Edits to a minibinder against a Bradyrhizobium helicase

The surface covered by the binder consisted of two exposed strand edges and the largely hydrophobic patches around them, bordered by basic side chains. It belonged to a DEAD/DEAH box helicase family protein from Bradyrhizobium. All structures and outcomes described here were computational predictions, and none was measured in the laboratory.

Target sequence: MDQPSLFSQSEPPRQFLRPALEVVRTVSVGQIRHVLDQGGPCEMVLLGEVSASPKRSEPTYRLSTGETVVVTARAQVELPTGIDGVLRNLGDGRFKWLRHRRLKAFEEAVAREGWAGVARKQAREWSGQFSFRAEGERSQALRPPQVGALHAVGAHWSLFSQPATVVMPTGTGKTETMLSILAAYDPAPLLVIVPSDPLRAQIARKFTTFGLLRTLEVLAHNVPNPIVGIVSNLNGRSKTTSRAILPWFGLSI

Starting 64-residue minibinder: MKKYDLSEYSNFRIVFRSDDGDEITDEELEESYKIAKEYVELLIELKGEFDPKELSIIVPFGDI

The predicted pose of the binder on its target:
């Protein structure tokens, strides 16, 4: 692993939990969290310092994600030229993004195109990039029940207006089948309604990366990931209502 | 042909379930569609962000 920096010292990498890249908006029905990237365990290596203002400099780091970031204790620091993000160190081992190049680009795209426009643009990027491959002895792909389910769904949608019921044995990959429906049929926007917060979080994580679809070689590696809208707490209106996910879009910066 | 009150928004398309001991009943399916309709109606307040007739809905049941 290279240690890029003209001013780097031989400091060991520092461990931290990289926060998610997300945009939270308040709507009349509650909140929607638009997740571009989940974050997670990450390392940072000191590179040097950059001027955050005429009288101050802030340390810069290379992250194990390849990002170059400024880390600051201050609450307000603008994104310097050539820097991917600004992390605020909260002083308790936690960090939060004050700025990030991808968040800025996403917000600008939404302002220009609207949410539906961003979604359609992303869906066009993965259109035709999914293949209905079933695994064989010498190749990874979807399992035959998953491919069968996909074709059955497509046939059902061409013939009927009533809901399809897809029954799949435990362990046959229902999540990847749902991800494949998004990639193959582009049913954008797609609403996924789940019965619990832990299940919602689990499924949302899979949607933010298309799960295993690239690893299984059924989705092209260069297409954008969906941006997952996580809908929560609809002002107490539906106290017994299952929580929902709005996975539909990806925007790659 | 339509059993549920989602015809204005989308053909509600897919219920995923496991066959490892649980059957979805007609009542559970109907309840899931009522929940889906409630969320769709709330999301329509997101004016202009999507065409309700293009919305697809998935409700997973059982183990994921």
């Amino acid at each position: 692993m290279d240690q890029p920096s003209l001013f780097s010292q031989s400091e060991p990498p520092r461990q931290f939990l990289r926060p998610a890249l997300e945009v939270v908006r308040t709507v009349s029905v509650g909140q929607i969290r638009h997740v571009l990237d989940q974050g997670g365990p990450c390392e940072m290596v000191l590179l040097g310092e950059v001027s955050a203002s005429p009288k101050r400099s802030e340390p810069t780091y290379r992250l194990s994600t390849g990002e170059t970031v400024v880390v600051t204790a201050r609450a307000q620091v603008e994104l310097p030229t050539g820097i991917d993000g600004v992390l605020r160190n909260l002083g308790d081992g936690r960090f939060k993004w004050l700025r990030h190049r991808r968040l800025k680009a996403f917000e600008e795209a939404v302002a220009r195109e609207g949410w539906a426009g961003v979604a359609r643009k992303q869906a066009r990027e993965w259109s035709g990039q999914f293949s209905f491959r079933a695994e064989g002895e010498r190749s990874q792909a979807l399992r035959p029940p998953q491919v069968g389910a996909l074709h059955a769904v497509g046939a059902h949608w061409s013939l009927f207006s009533q809901p399809a019921t897809v029954v799949m044995p435990t362990g046959t990959g229902k999540t990847e089948t749902m991800l494949s429906i998004l990639a193959a049929y582009d049913p954008a926007p797609l609403l996924v309604i789940v019965p619990s917060d832990p299940l919602r979080a689990q499924i949302a994580r899979k949607f933010t990366t298309f799960g295993l679809l690239r690893t299984l070689e059924v989705l092209a590696h260069n297409v954008p990931n969906p941006i997952v809208g996580i809908v929560s707490n609809l002002n107490g209106r539906s106290k017994t209502t299952s929580r929902a996910i709005l996975p539909w879009f990806g925007l790659s910066i | 042909m339509k059993k549920y009150d989602l015809s204005e928004y989308s053909n509600f398309r897919i219920v995923f379930r496991s066959d490892d001991g649980d059957e979805i009943t007609d009542e559970e399916l109907e309840e899931s569609y009522k929940i889906a309709k409630e969320y769709v109606e709330l999301l329509i307040e997101l004016k202009g962000e999507f065409d309700p007739k293009e919305l697809s809905i998935i409700v997973p049941f059982g183990d994921i």

At the outset, the binder's first strand paired with target Ala164, Val166 and Met168, and its second with target Pro189, Leu191 and Ile193. The intervening helix and loop reached target Val27, Val29 and Ile32.

In the first trial, R17E was predicted to preserve affinity and was not kept. Binder Glu17 retained backbone pairing with target Val166 but lost the arginine's contacts with Val167 and Met168, apparently at little cost.

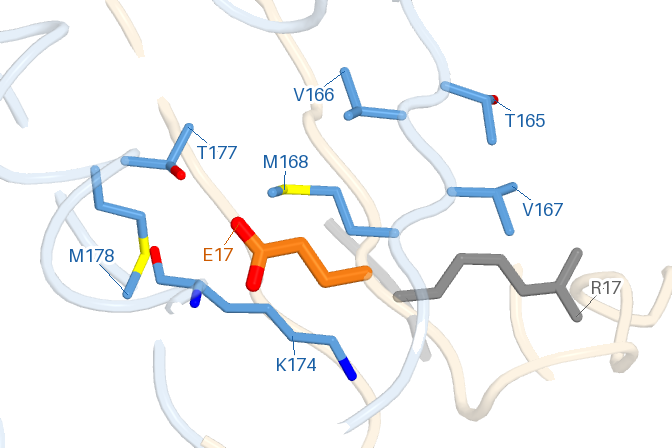
R17E near target Val166, Val167 and Met168, with the old side chain gray, the new one orange and target residues blue. The close-ups each come from a single predicted structure, whose polar contacts are dashed; some don't hold up in repeat predictions, and the text doesn't count them.

Calculations indicated that S18K was neutral toward complex formation, and it was set aside. Binder Ser18 had only grazed target Met168, Pro169, Thr170 and Lys174, and the lysine found no lasting partner.

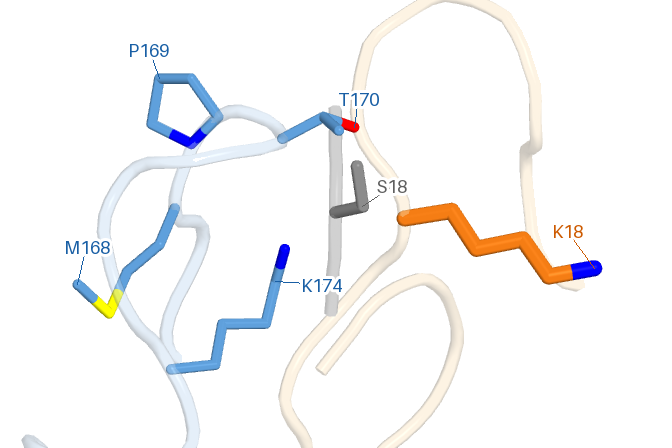
S18K beside target Met168, Pro169, Thr170 and Lys174.

With D20E, recognition of the target was expected to continue unaltered. The longer binder Glu20 gained packing and a hydrogen bond at target Thr170, which aspartate had scarcely reached, but this brought no advantage and the edit was dropped.

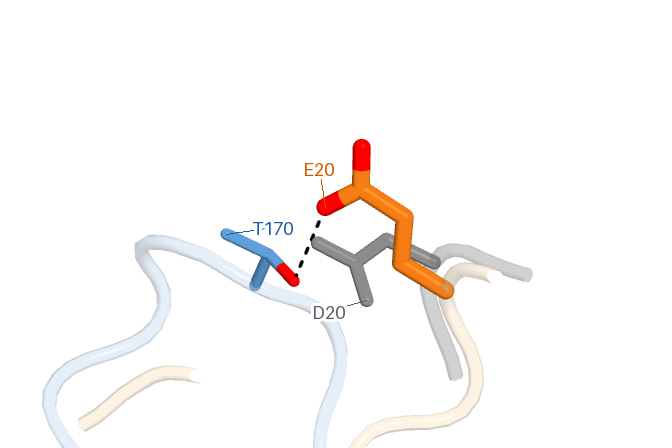
D20E beside target Thr170.

The predicted interface of R13L/E49D was better than that of the starting sequence, and this variant became the working design. Binder Leu13 kept its backbone bond to target Ala164 and lay against Pro163 instead of Trp157. Binder Asp49 exchanged a salt bridge with target Arg25 for hydrogen bonds to the backbone of Trp115 and Ala116. Leucine suits a nonpolar neighbor and aspartate readily accepts backbone hydrogen bonds, but neither edit was tested alone.

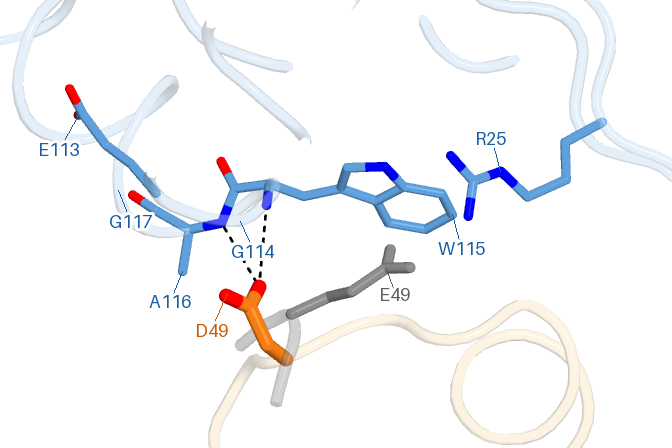
E49D with target Arg25, Gly114, Trp115 and Ala116.

Modelled engagement of the target waned sharply with I57R, which was rejected. Binder Ile57 had rested on target Leu191 and Ile193, whereas the variant could not be placed with confidence. Burying a charge against these aliphatic residues was probably costly.

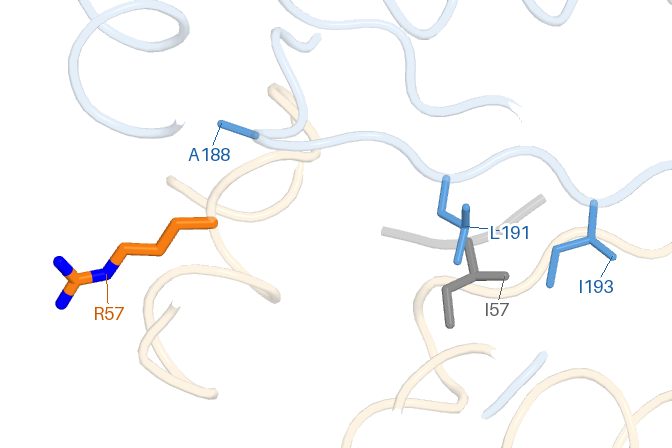
I57R laid onto the earlier design's pose, near target Leu191 and Ile193.

Once I24P/L46F was introduced, the predicted interaction strengthened, and both edits were carried forward. Binder Phe46 kept the leucine's contacts with target Val27, Gln31 and Ile32 and added Arg25 and Gly30, while binder Asp49 formed a salt bridge with target Arg25. Binder Pro24 made no stable contact, where isoleucine had brushed target Thr165. Fuller coverage by the aromatic ring was a plausible cause, although an effect of proline on its loop could not be excluded.

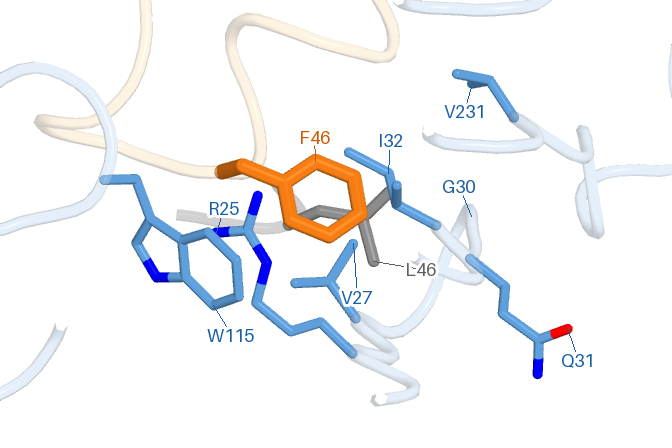
L46F among target Arg25, Val27, Gly30, Gln31 and Ile32.

S56I was predicted to lower affinity and was discarded. Binder Ile56 preserved the serine's backbone pairing with target Pro189 and Leu191 and added packing against Ile181 and Leu190. These local gains did not explain the decline, though elsewhere binder Asp49 lost its salt bridge.

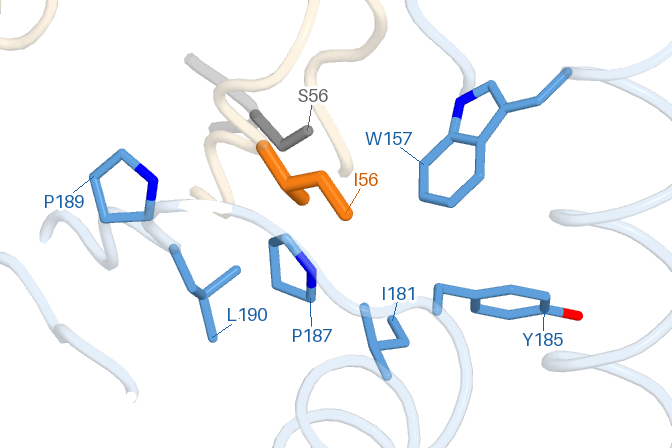
S56I among target Trp157, Ile181, Pro187 and Leu190.

Calculations indicated that F16K/D63N disfavored complex formation, so neither edit was kept. Binder Phe16 had packed against target Val166, whereas Lys16 made backbone bonds to Val166 and Met168, suggesting a displaced strand. Binder residue 63 remained marginal to target Lys174. Loss of the hydrophobic ring may have mattered, but it was not isolated.

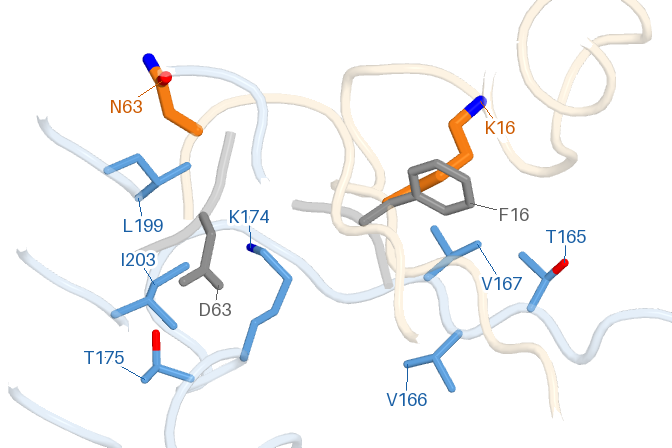
F16K/D63N with target Val166, Val167 and Lys174.

Recognition was expected to deteriorate with S56V, and serine was retained. Binder Val56 kept the strand pairing and added contact with target Leu190, so its contacts gave no clear reason. Together with S56I, this suggested that the site preferred a small polar residue to a branched hydrophobic one.

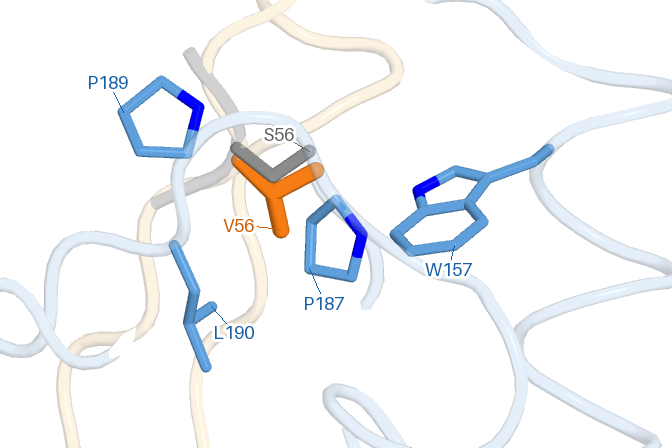
S56V among target Trp157, Pro187, Pro189 and Leu190.

The computed interface of F16H/Y39D was far worse than that of the working design, which stayed in place. Binder Tyr39 had covered target Val231 and Ala244 and hydrogen-bonded to the Arg243 backbone. Asp39 instead brought a charge against target Ile193, probably an unfavorable match. Binder His16 also traded packing on target Val166 for backbone pairing, so either aromatic replacement could have contributed.

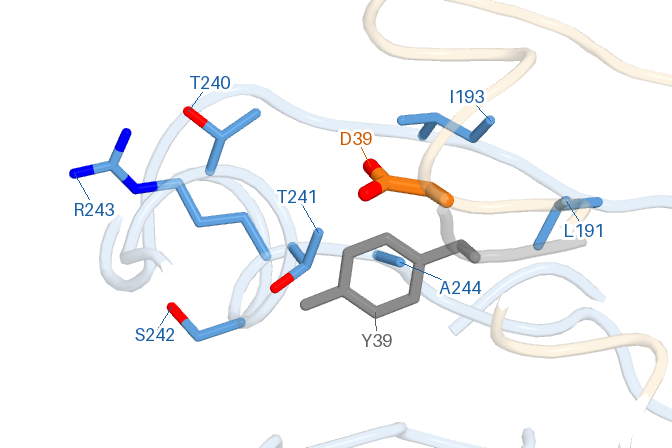
Y39D near target Ile193, Arg243 and Ala244.

Predicted engagement intensified greatly with P60D, which entered the working design. Binder Pro60 had lain against target Met178, Val192 and Val194. Asp60 formed a salt bridge with target Lys174 and a backbone hydrogen bond with Ile193, while touching Val194 and Pro195. Proline lacks an amide hydrogen, so the edit probably extended the strand pairing as well as supplying a complementary charge.

In this model the binder's first strand also lay one residue out of its starting register. Binder Phe16 held the backbone bonds to target Val166 and Met168 that Arg17 had originally made.

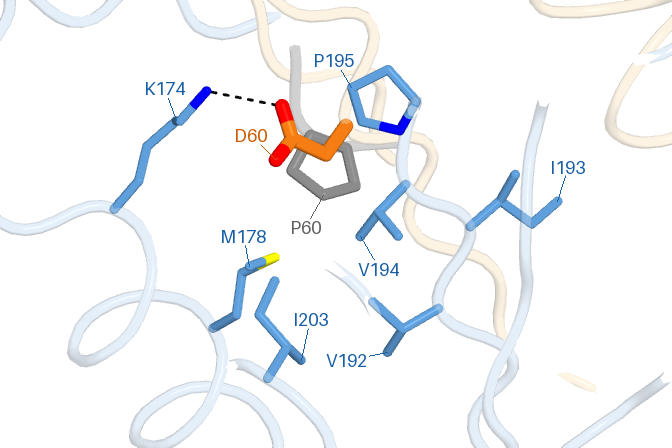
P60D with target Lys174, Ile193, Val194 and Pro195.

Once F16W/S18M was introduced, the modelled interaction weakened greatly, and the pair was rejected. Binder Trp16 lost the phenylalanine's packing on target Thr165 and Val167 and its backbone bond to Met168, although binder Met18 gained packing from target Val167 to Pro169. Two enlarged side chains may have crowded the same face of the strand.

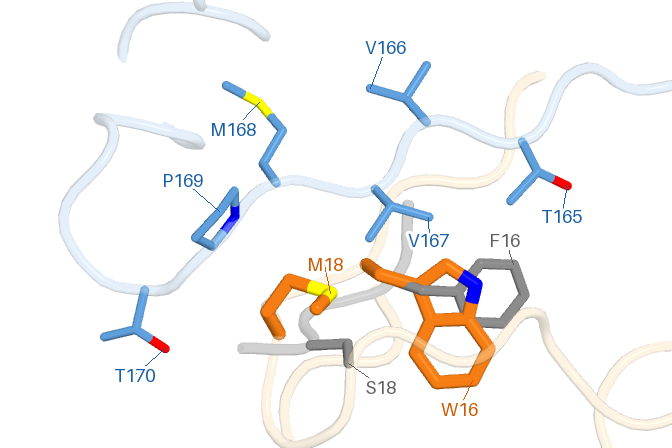
F16W/S18M along target Thr165 to Thr170.

D19W/F46N was predicted to lower affinity severely and was not adopted. Binder Trp19 still touched target Thr170 but lacked the aspartate's hydrogen bonds to it. Binder Asn46 retained only target Val27 from the broad patch under the phenylalanine. Polar anchoring and aromatic packing were thus lost together, and their costs could not be separated.

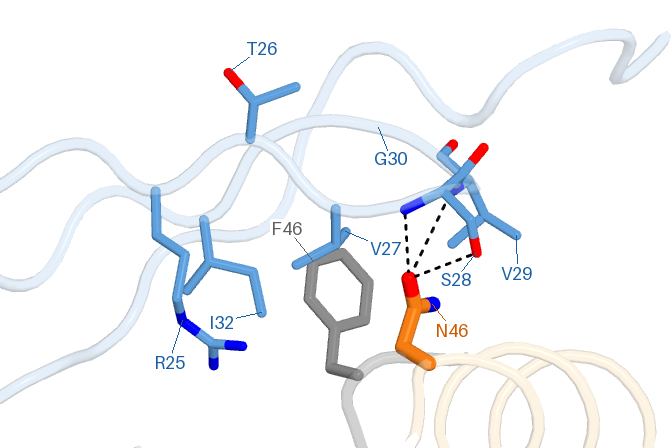
F46N near target Arg25, Val27, Gly30 and Ile32.

Calculations indicated that E45P left complex formation about the same, and glutamate was retained. Binder residue 45 moved its contact from target Val29 to Val27. Its place at the end of the helix may have made proline tolerable.

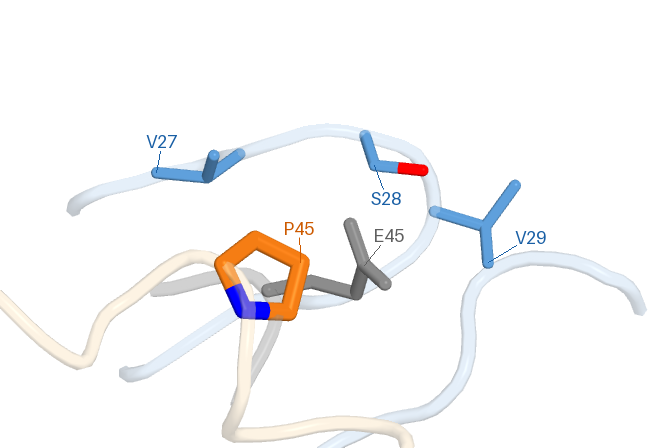
E45P beside target Val27, Ser28 and Val29.

With F12N/D22S, recognition was expected to deteriorate markedly, and both edits were dropped. Binder Phe12 had packed against target Pro163 and made hydrogen bonds through its backbone to Trp157 and Ala164, whereas Asn12 merely rested on Trp157. Binder residue 22 hardly reached target Val167 in either form. Binder Leu13 took over the pairing with target Ala164, suggesting that the ring had helped hold the strand in register, although F12N was not tested alone.

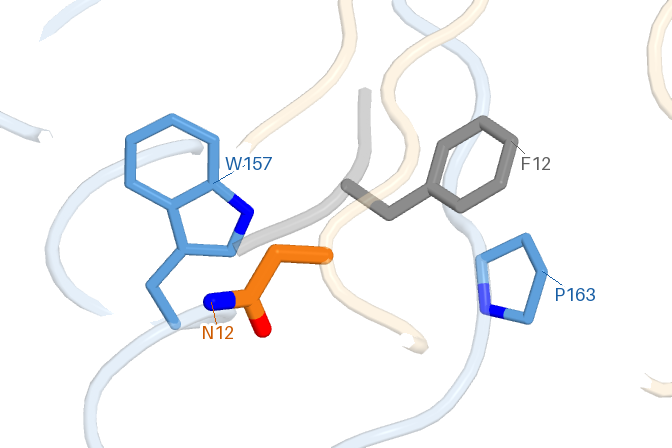
F12N beside target Trp157 and Pro163.

The predicted interface of V15I/R17E was worse than that of the working design, and the pair was discarded. Binder Ile15 added target Val166 and Met178 to the valine's contact with Lys174. Binder Glu17 removed a positive charge near that lysine but lost contact with target Pro169, and binder Asp60 lost target Pro195. These mixed changes did not clearly explain the result. R17E had been neutral earlier, but in another strand register, so V15I could not be singled out.

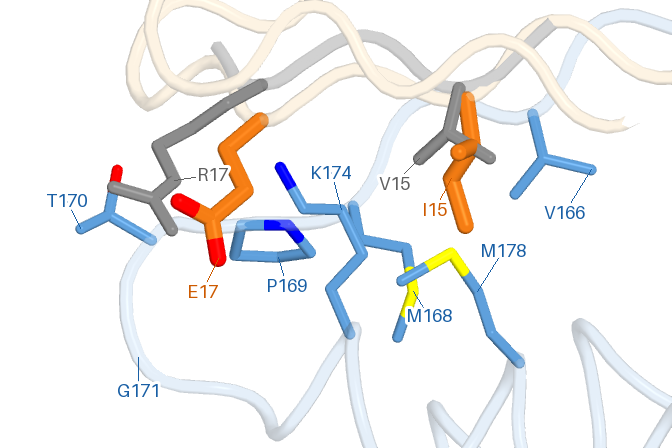
V15I/R17E with target Val166, Thr170, Lys174 and Met178.

Modelled engagement waned steeply with D19A/E45D, which was not kept. Binder Ala19 lost the aspartate's packing and hydrogen bonds at target Thr170, while binder Asp45 left target Val29 and hydrogen-bonded to Ser28. Because position 45 had tolerated proline, the loss of Asp19 seemed the likelier cause, though this remained an inference.

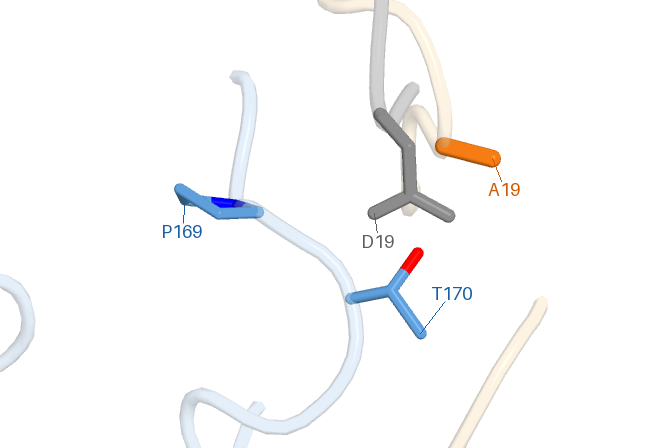
D19A beside target Pro169 and Thr170.

Once L29H/E38S was introduced, the predicted interaction persisted essentially unaltered, and the edits were set aside. Before and after the change, binder helix residue 29 only skimmed target Thr165, and binder residue 38 had no consistent partner.

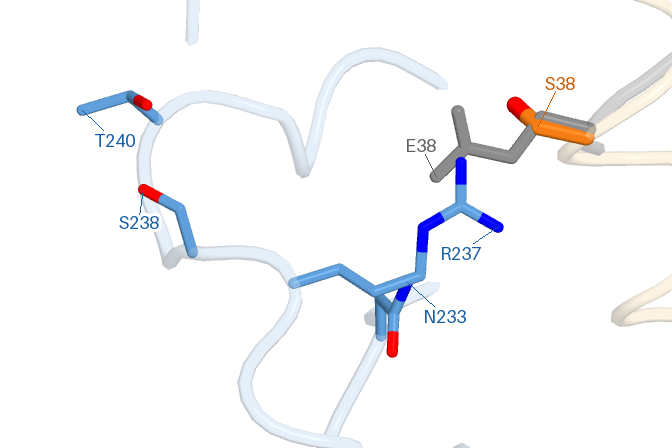
E38S near target Asn233, Arg237 and Ser238.

The best design overall carried R13L/I24P/L46F/E49D/P60D. Its interface was modelled with confidence and was predicted to be far better than that of the starting design.

Final sequence: MKKYDLSEYSNFLIVFRSDDGDEPTDEELEESYKIAKEYVELLIEFKGDFDPKELSIIVDFGDI

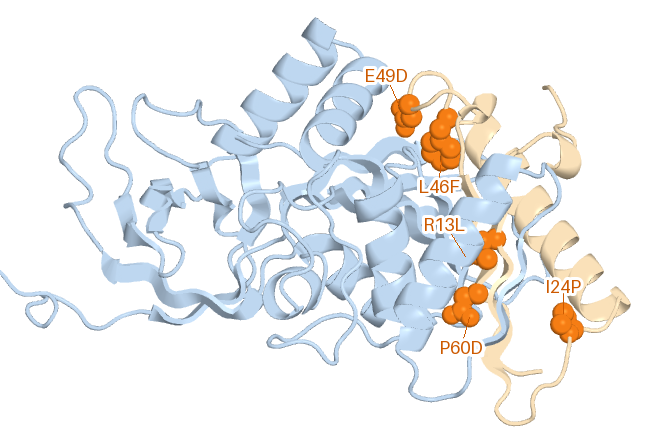
The final complex, with the target pale blue, the binder pale orange and side chains that differ from the start as orange spheres.

Taken together, the predictions favored a binder that paired with both target strand edges. On the binder's second strand, single edits gave the clearest guidance: aspartate at 60, offering a charge to target Lys174 and a backbone amide to Ile193; a hydrophobic residue at 57 over target Leu191 and Ile193; and a small serine at 56.

Paired edits supported, less directly, binder Phe12 on target Pro163, binder Phe16 on target Thr165 and Val167, binder Tyr39 by target Val231 and Ala244, and binder Phe46 across target Val27 and Ile32. They also favored binder Leu13 against target Val153 and Trp157, and binder aspartates at 19 and 49 facing target Thr170 and Arg25, respectively. The predictions disfavored arginine at binder position 57, branched hydrophobic residues at 56, proline at 60, and variants that replaced Asp19 or those aromatic residues. Added contacts alone did not reliably improve predicted binding.